Interviewer: The target is the delta subunit of ATP synthase from Alicyclobacillus, with this sequence: MLTGAVANRYARALVSYAQEHGAVEDIGAQLGKIRAFLGASKELSQFLASPVVATESKIKALEGVLGEPLRADVARFLAILLDRGRGSYVALVADRYQELADALNGRVRVEIETAQPLTEADLDELVRRLTEACGKTVVAKVIENPALIAGVRIHMGHRVLDATTANALRQFRDSLLARAVRKEGIR

The starting design is a 69-residue minibinder: MSKEEEFKEALRKAFRKFFEIFGKTPTKKQLRKLRRKLKKAKRYYKKYPEFASPEDRNMIRYMEKYLAQ

The two are predicted to dock like this:
Amino acid sequence: MLTGAVANRYARALVSYAQEHGAVEDIGAQLGKIRAFLGASKELSQFLASPVVATESKIKALEGVLGEPLRADVARFLAILLDRGRGSYVALVADRYQELADALNGRVRVEIETAQPLTEADLDELVRRLTEACGKTVVAKVIENPALIAGVRIHMGHRVLDATTANALRQFRDSLLARAVRKEGIR
Amino acid sequence: MSKEEEFKEALRKAFRKFFEIFGKTPTKKQLRKLRRKLKKAKRYYKKYPEFASPEDRNMIRYMEKYLAQ
Repeated sequence: MLTGAVANRYARALVSYAQEHGAVEDIGAQLGKIRAFLGASKELSQFLASPVVATESKIKALEGVLGEPLRADVARFLAILLDRGRGSYVALVADRYQELADALNGRVRVEIETAQPLTEADLDELVRRLTEACGKTVVAKVIENPALIAGVRIHMGHRVLDATTANALRQFRDSLLARAVRKEGIR
Repeated sequence: MSKEEEFKEALRKAFRKFFEIFGKTPTKKQLRKLRRKLKKAKRYYKKYPEFASPEDRNMIRYMEKYLAQ
């Protein structure tokens, strides 16, 4: 089964639509909320995948758990998937969409593990330095980990980088540059 | 099983019953069973609100609204 290839085609189509309508971030935000609920409840995921549940019921359930109406374009896109029996693809399509949207916006998502709580100012400065090092917009999620002895640990995808001051940031930048060259060469 | 795991299991059982009847015309017995399962999950939530993720809280809210109809 080529589930990843199918999900990628759906995600590319939705990103293309979203670009044409200036809605990349708004559609992405709602898909992200849906993705969070799918990750939190296998029961919701199984409900969306069920062939005996009408598409309209699945849409209504999503609006109910979100506590907000779906965007008209998101609802239409999901209905296409659901009508074709592809409710099990929704989470992967949302993941692929986020990857494509991040690439379009020059954005990289990082998790920052810290031994101590970061003030807002410390976090802003760290994000600024990471942005300068990689030349991309850094979207950070902070996780406190008292088991760390010192400093911060930065996760980008499956890479883990220990960061101190300038040397760790230079190594982080070099890692991102190598990744960017590789993606350009795949074209 | 920890109290947090007991909460998550109780909530999962409530949601399972909810999705079994959602989109259908439920019997009074099915609604009473869902109400009972939700009440158990809510007892944990009332005593230990920190166990509920934002998603858990929204799921509880939605089941409450469904039953209030």

Where does it sit?

Designer: On a mostly helical patch, where the target's nonpolar F37, L44, F47, A61 and V65 lie alongside its charged E43 and K60. The structures are predictions, and every effect comes from comparing modelled interfaces, not from measurement.

Interviewer: What do the binder mutations F19D and N58Y do?

Designer: They are predicted to diminish binding sharply. In the starting design, our reference, F19 rests against the target's E43, L44 and F47, and N58 against its F37. The variant has no reliable placement, but aspartate plausibly suits neither the greasy surface nor the nearby acid.

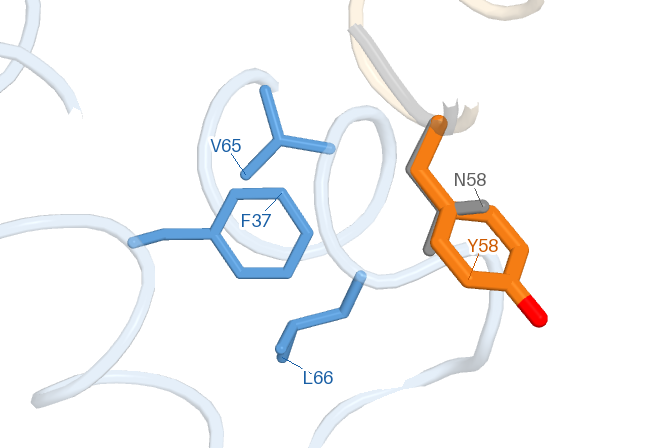
N58Y overlaid on the reference pose, with the old side chain gray, the new one orange, and target F37, V65 and L66 blue. Here and below, any dashes link polar atoms that lie close in one sampled model; a bond that most other predictions lack is treated as absent in the text.

Interviewer: And R16K, F19Y and F22R?

Designer: Computed binding goes far down. In the reference, R16 forms a salt bridge with target E43, while F22, in a loop, lies against target F47, S57, K60 and A61. The new contacts are uncertain, though arginine might be repelled by that lysine.

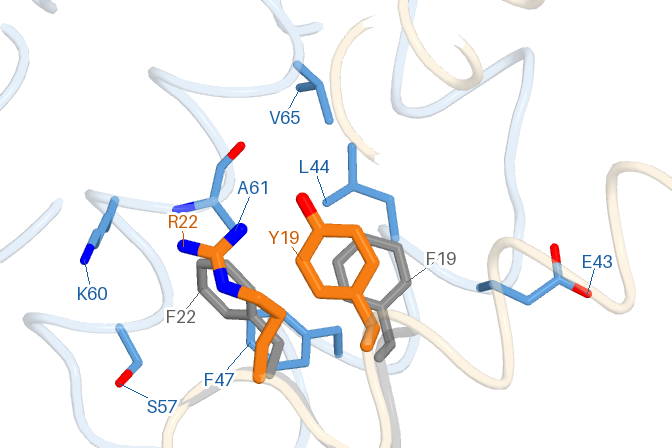
F19Y and F22R overlaid on the reference pose, near target E43, F47 and K60.

Interviewer: What about F19Y, F22L and N58E?

Designer: The calculation strongly disfavors them and settles on no clear pose. Both rings that meet target F47 change, and a charge arrives beside target F37; any of these could be costly.

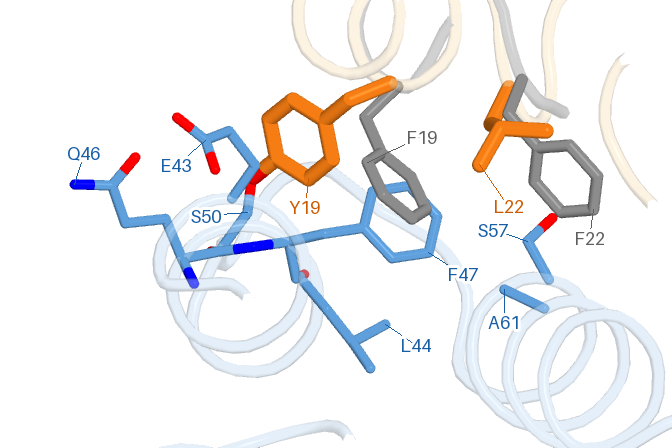
F19Y and F22L overlaid on the reference pose, near target L44, F47 and A61.

Interviewer: F15V, F22L and Y62W?

Designer: They are expected to reduce affinity. The binder's F15 only grazes target S41 and V65, while Y62, on its third helix, covers target G64 and V65. Tryptophan may be too bulky there, but the variant's placement is too uncertain to tell.

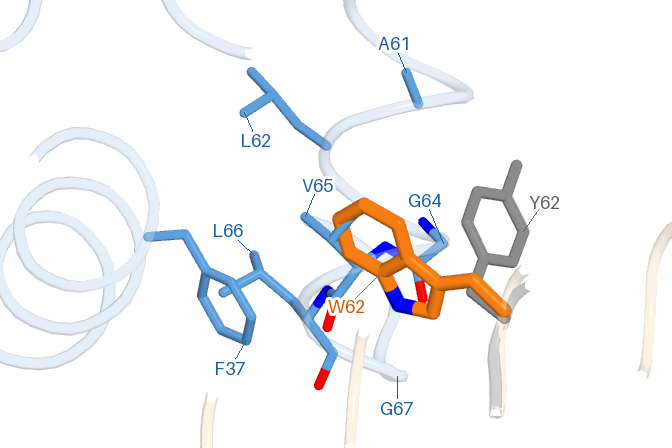
Y62W overlaid on the reference pose, near target A61, G64 and V65.

Interviewer: How do F15L, F19L and F22D fare?

Designer: Computed binding drops steeply, leaving no dependable pose. I suspect aspartate at 22, since burying a charge against target F47 and A61 would mean stripping away its water.

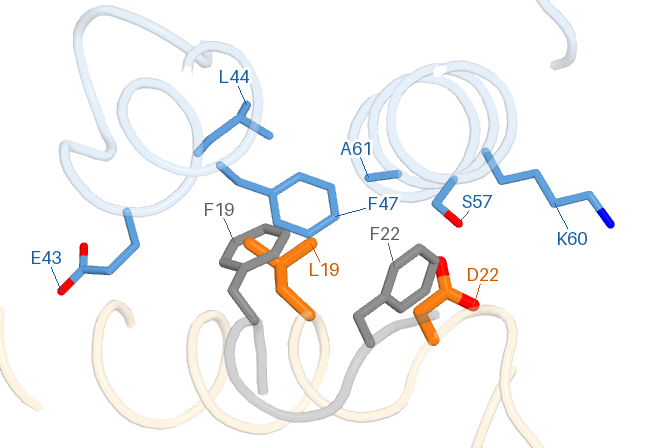
F19L and F22D with target L44, F47 and A61.

Interviewer: R12H, F19W and Y62V?

Designer: These are strongly disfavored by the calculation. R12 originally leans on target E43. With no trustworthy new contacts, I can only infer that histidine and valine reach less far, or that tryptophan crowds the space F19 fills.

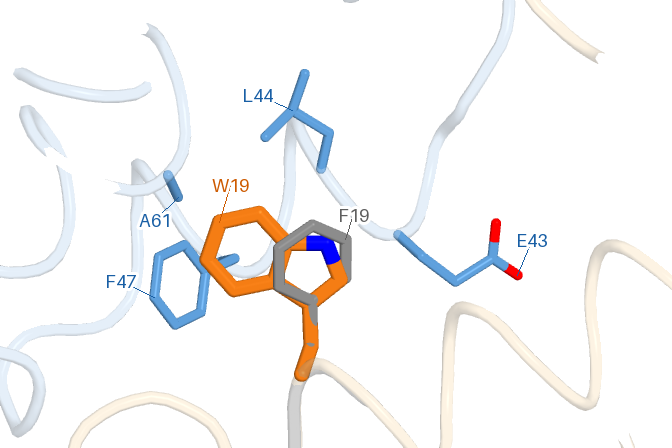
F19W overlaid on the reference pose, near target E43, L44 and F47.

Interviewer: What happens with F19V and N58L?

Designer: The pair is expected to reduce affinity greatly, and its position is unresolved. Both replacements are hydrophobic, so greasiness alone seems insufficient. Short, branched valine may fail to span target L44 and F47.

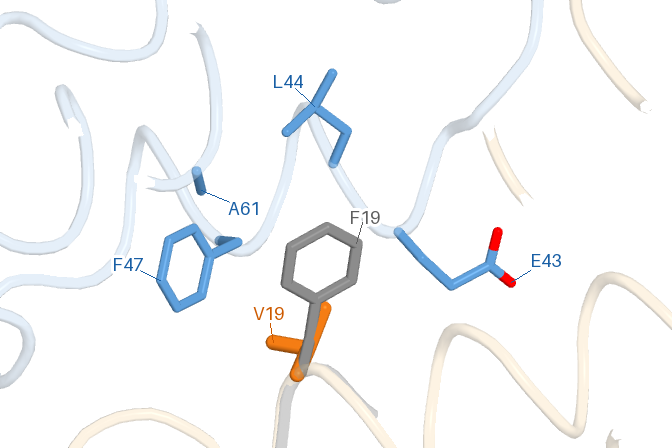
F19V overlaid on the reference pose, near target L44 and F47.

Interviewer: And R12Y, R61K and Y62L?

Designer: They are predicted to diminish binding severely, with no convincing pose. The binder's R61 has no lasting target contact, so losing the positive charge near target E43 or the ring over target G64 seems a likelier cause.

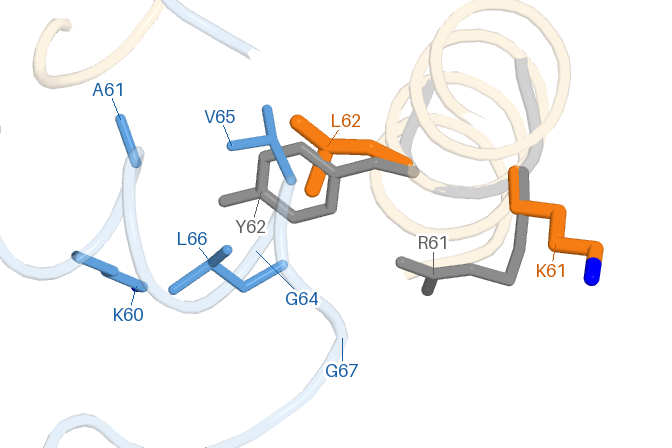
Y62L and R61K overlaid on the reference pose, near target G64 and V65.

Interviewer: R16N, F22S and M59V?

Designer: Computed binding goes down heavily. The mutations remove the salt-bridging arginine, the loop's ring and a methionine that lies against target F37, A40 and S41. No new arrangement is clear, but each replacement is shorter and may leave a gap.

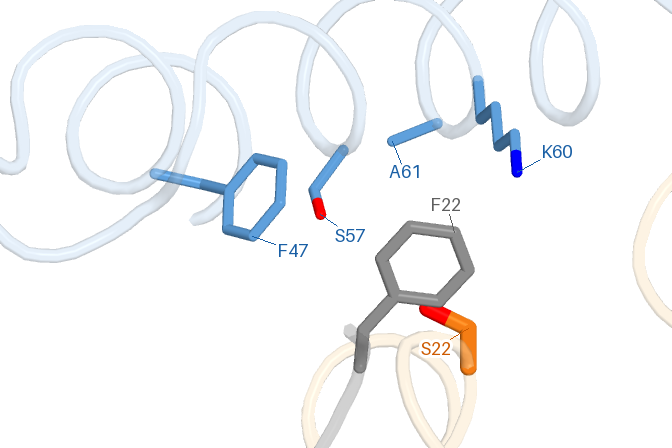
F22S with target F47, S57, K60 and A61.

Interviewer: What of R12V, F22L and Y62F?

Designer: The calculation heavily disfavors this trial and cannot place the binder reliably. Side chains facing target E43, F47 and G64 all change together, so the contacts single out no cause.

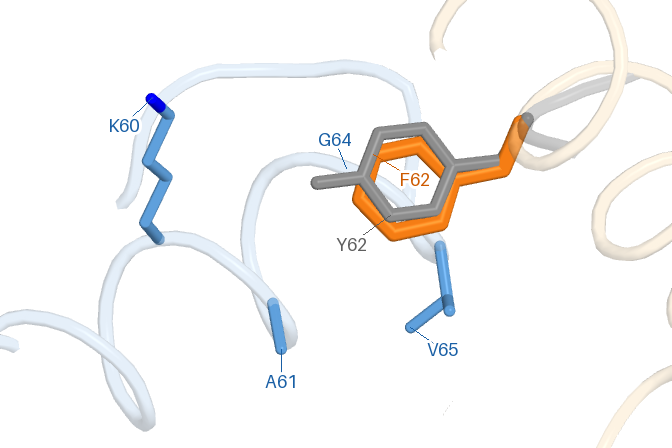
Y62F overlaid on the reference pose, near target A61, G64 and V65.

Interviewer: F22Y, E55I and R61V?

Designer: They are predicted to diminish binding. In the reference, E55 sits against target A36, F37 and A40. Branched isoleucine may fit poorly there, or tyrosine's hydroxyl may be awkward near target F47; the pose is too doubtful to say.

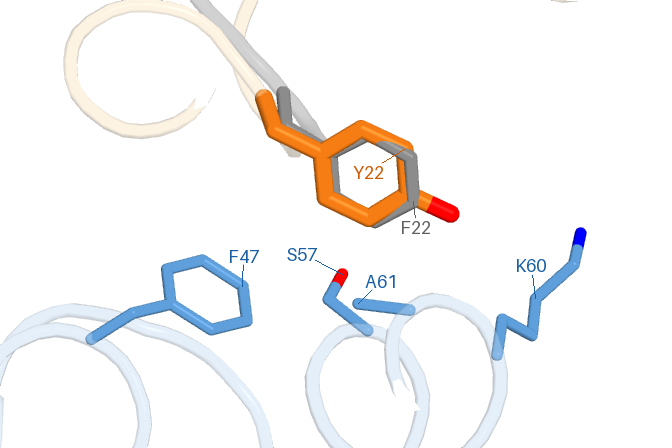
F22Y with target F47, S57, K60 and A61.

Interviewer: How about F19I with F22I?

Designer: That is expected to reduce affinity by a large margin, and no firm pose emerges. Only these phenylalanines change, which suggests that at least one flat ring fits around target F47 in a way isoleucine cannot copy.

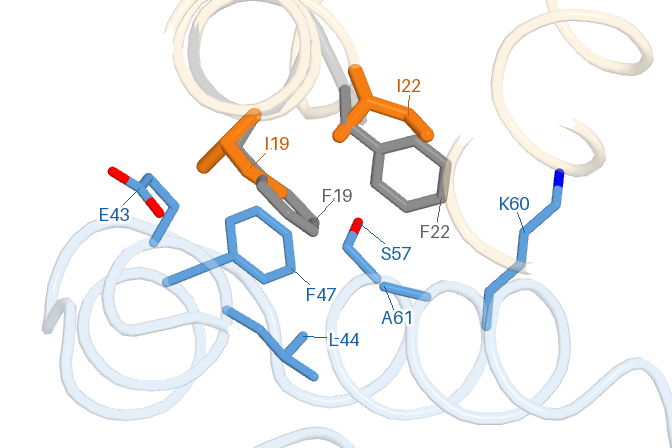
F19I and F22I overlaid on the reference pose, near target L44, F47 and A61.

Interviewer: And K33E with Y62F?

Designer: They are predicted to boost binding greatly, and this variant becomes the reference. F62 keeps target G64 and V65 and adds A61, while the binder's F22 lets go of target S57. Shedding the hydroxyl may help the ring settle on this nonpolar surface. Position 33, on the second helix, makes no steady contact either way, though its charge reversal could act indirectly. Neither mutation is isolated, and Y62F also appears in an earlier losing trial.

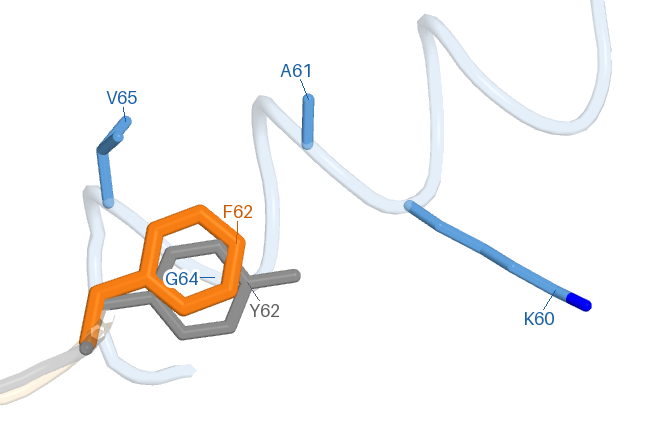
Y62F with target K60, A61, G64 and V65.

Interviewer: From there, what do F15Y, F22W and F62Q do?

Designer: Computed binding falls a long way, without a credible pose. In this reference F15 touches target S41. Enlarging that ring or F22 might cause crowding, and polar glutamine probably covers target A61 and V65 poorly.

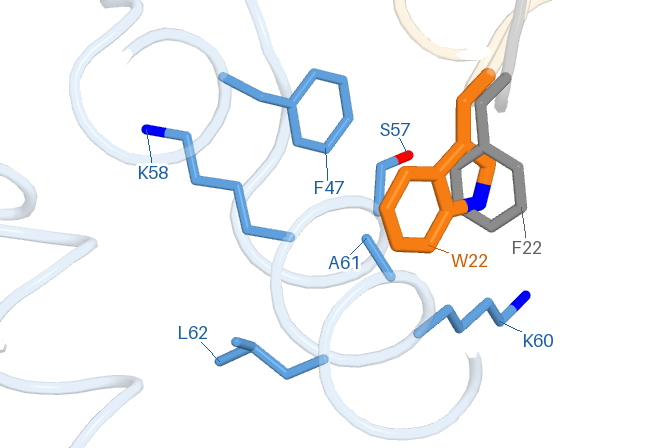
F22W overlaid on the reference pose, near target F47, K60 and A61.

Interviewer: L11M, F19L and E55K?

Designer: Computed binding is essentially unchanged, so the reference stays. Position 11 remains off the interface. L19 holds target E43 and F47 but loses L44, and K55 keeps target A36, F37 and A40 despite its reversed charge. Elsewhere, F15 gains target V65, F22 loses target F47, and M59 loses target S41. Leucine seems tolerable at 19 in this company, though gains and losses may cancel.

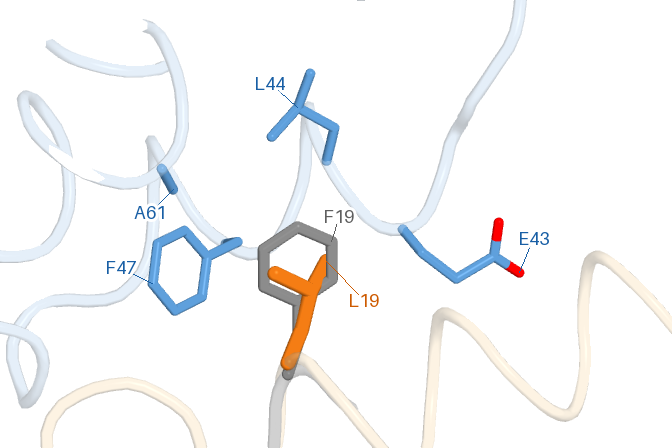
F19L with target E43, L44, F47 and A61.

Interviewer: What about R12E, R16T and F19W?

Designer: They are expected to reduce affinity sharply. Both arginines form salt bridges with target E43 in the reference. The variant's contacts are unknown, but it removes both positive charges and puts an acid nearby, which probably repels. Tryptophan's bulk may add to the cost.

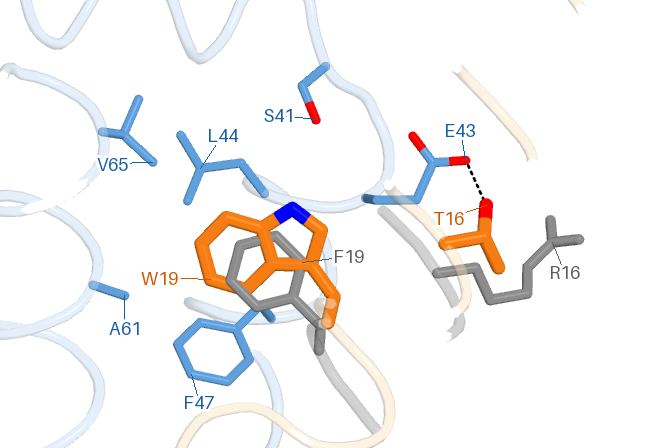
F19W and R16T with target E43, L44 and F47.

Interviewer: F19L, F22L and M59A?

Designer: The calculation strongly disfavors them. L19 loses target L44, L22 loses target F47, and A59 gives up target F37, A40 and S41, although the binder's F15 gains target V65. Since F19L also appears in a neutral trial, I suspect the smaller side chains at 22 and 59, or the combined loss of packing.

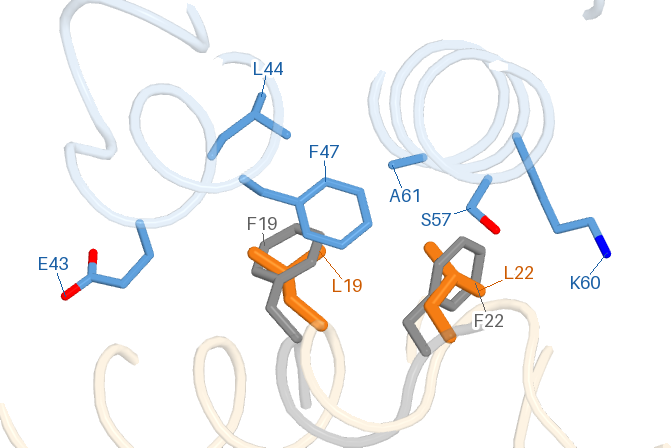
F19L and F22L with target L44, F47, K60 and A61.

Interviewer: And F15T, R16K and K65S?

Designer: They are expected to enhance affinity and are carried forward. Position 15 shifts from target S41 to E43, where small, polar threonine may be a suitable neighbor. However, K16 only brushes E43, losing the salt bridge, and M59 leaves target F37 and S41. Binder position 65 has no steady contact before or after. The contacts don't readily explain the gain.

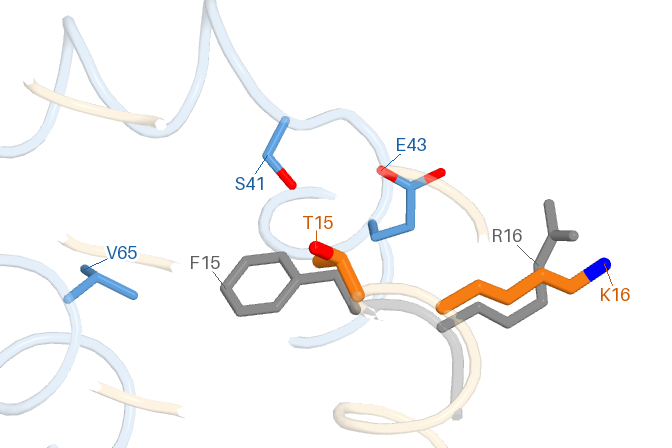
F15T and R16K with target S41, E43 and V65.

Interviewer: Which design comes out best overall?

Designer: The one carrying F15T, R16K, K33E, Y62F and K65S. Its predicted binding is far better than the start's, and its interface is modelled with confidence. Its sequence is: MSKEEEFKEALRKATKKFFEIFGKTPTKKQLRELRRKLKKAKRYYKKYPEFASPEDRNMIRFMESYLAQ

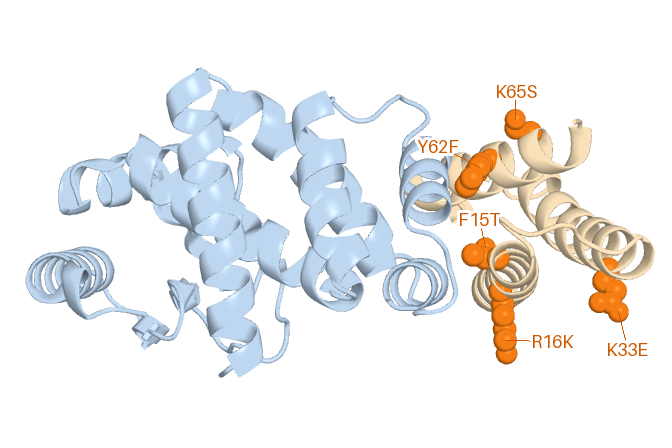
The final complex, with the target pale blue, the binder pale orange, and side chains that differ from the start as orange spheres.

Interviewer: So what does this target want from a binder?

Designer: The predictions favor phenylalanine at binder positions 19, 22 and 62. F19 meets target E43, L44 and F47; F22 meets target F47, K60 and A61; and F62 covers target A61, G64 and V65. Around target E43, they favor a salt bridge from R12, with T15 alongside, while the bridge from 16 appears dispensable. On the third helix, E55 lies against target A36, F37 and A40, where long-chained lysine also seems acceptable. N58 touches target F37 and hydrogen-bonds to the backbone of target V65, a residue that flexible, nonpolar M59 also contacts.

Every trial combines mutations, so the cautions are inferences. The predictions argue against replacing F22, shortening M59 or putting acids near target E43. At 19, leucine is the only substitute ever tolerated, and at 62, tryptophan, valine, leucine and glutamine all appear only in disfavored designs.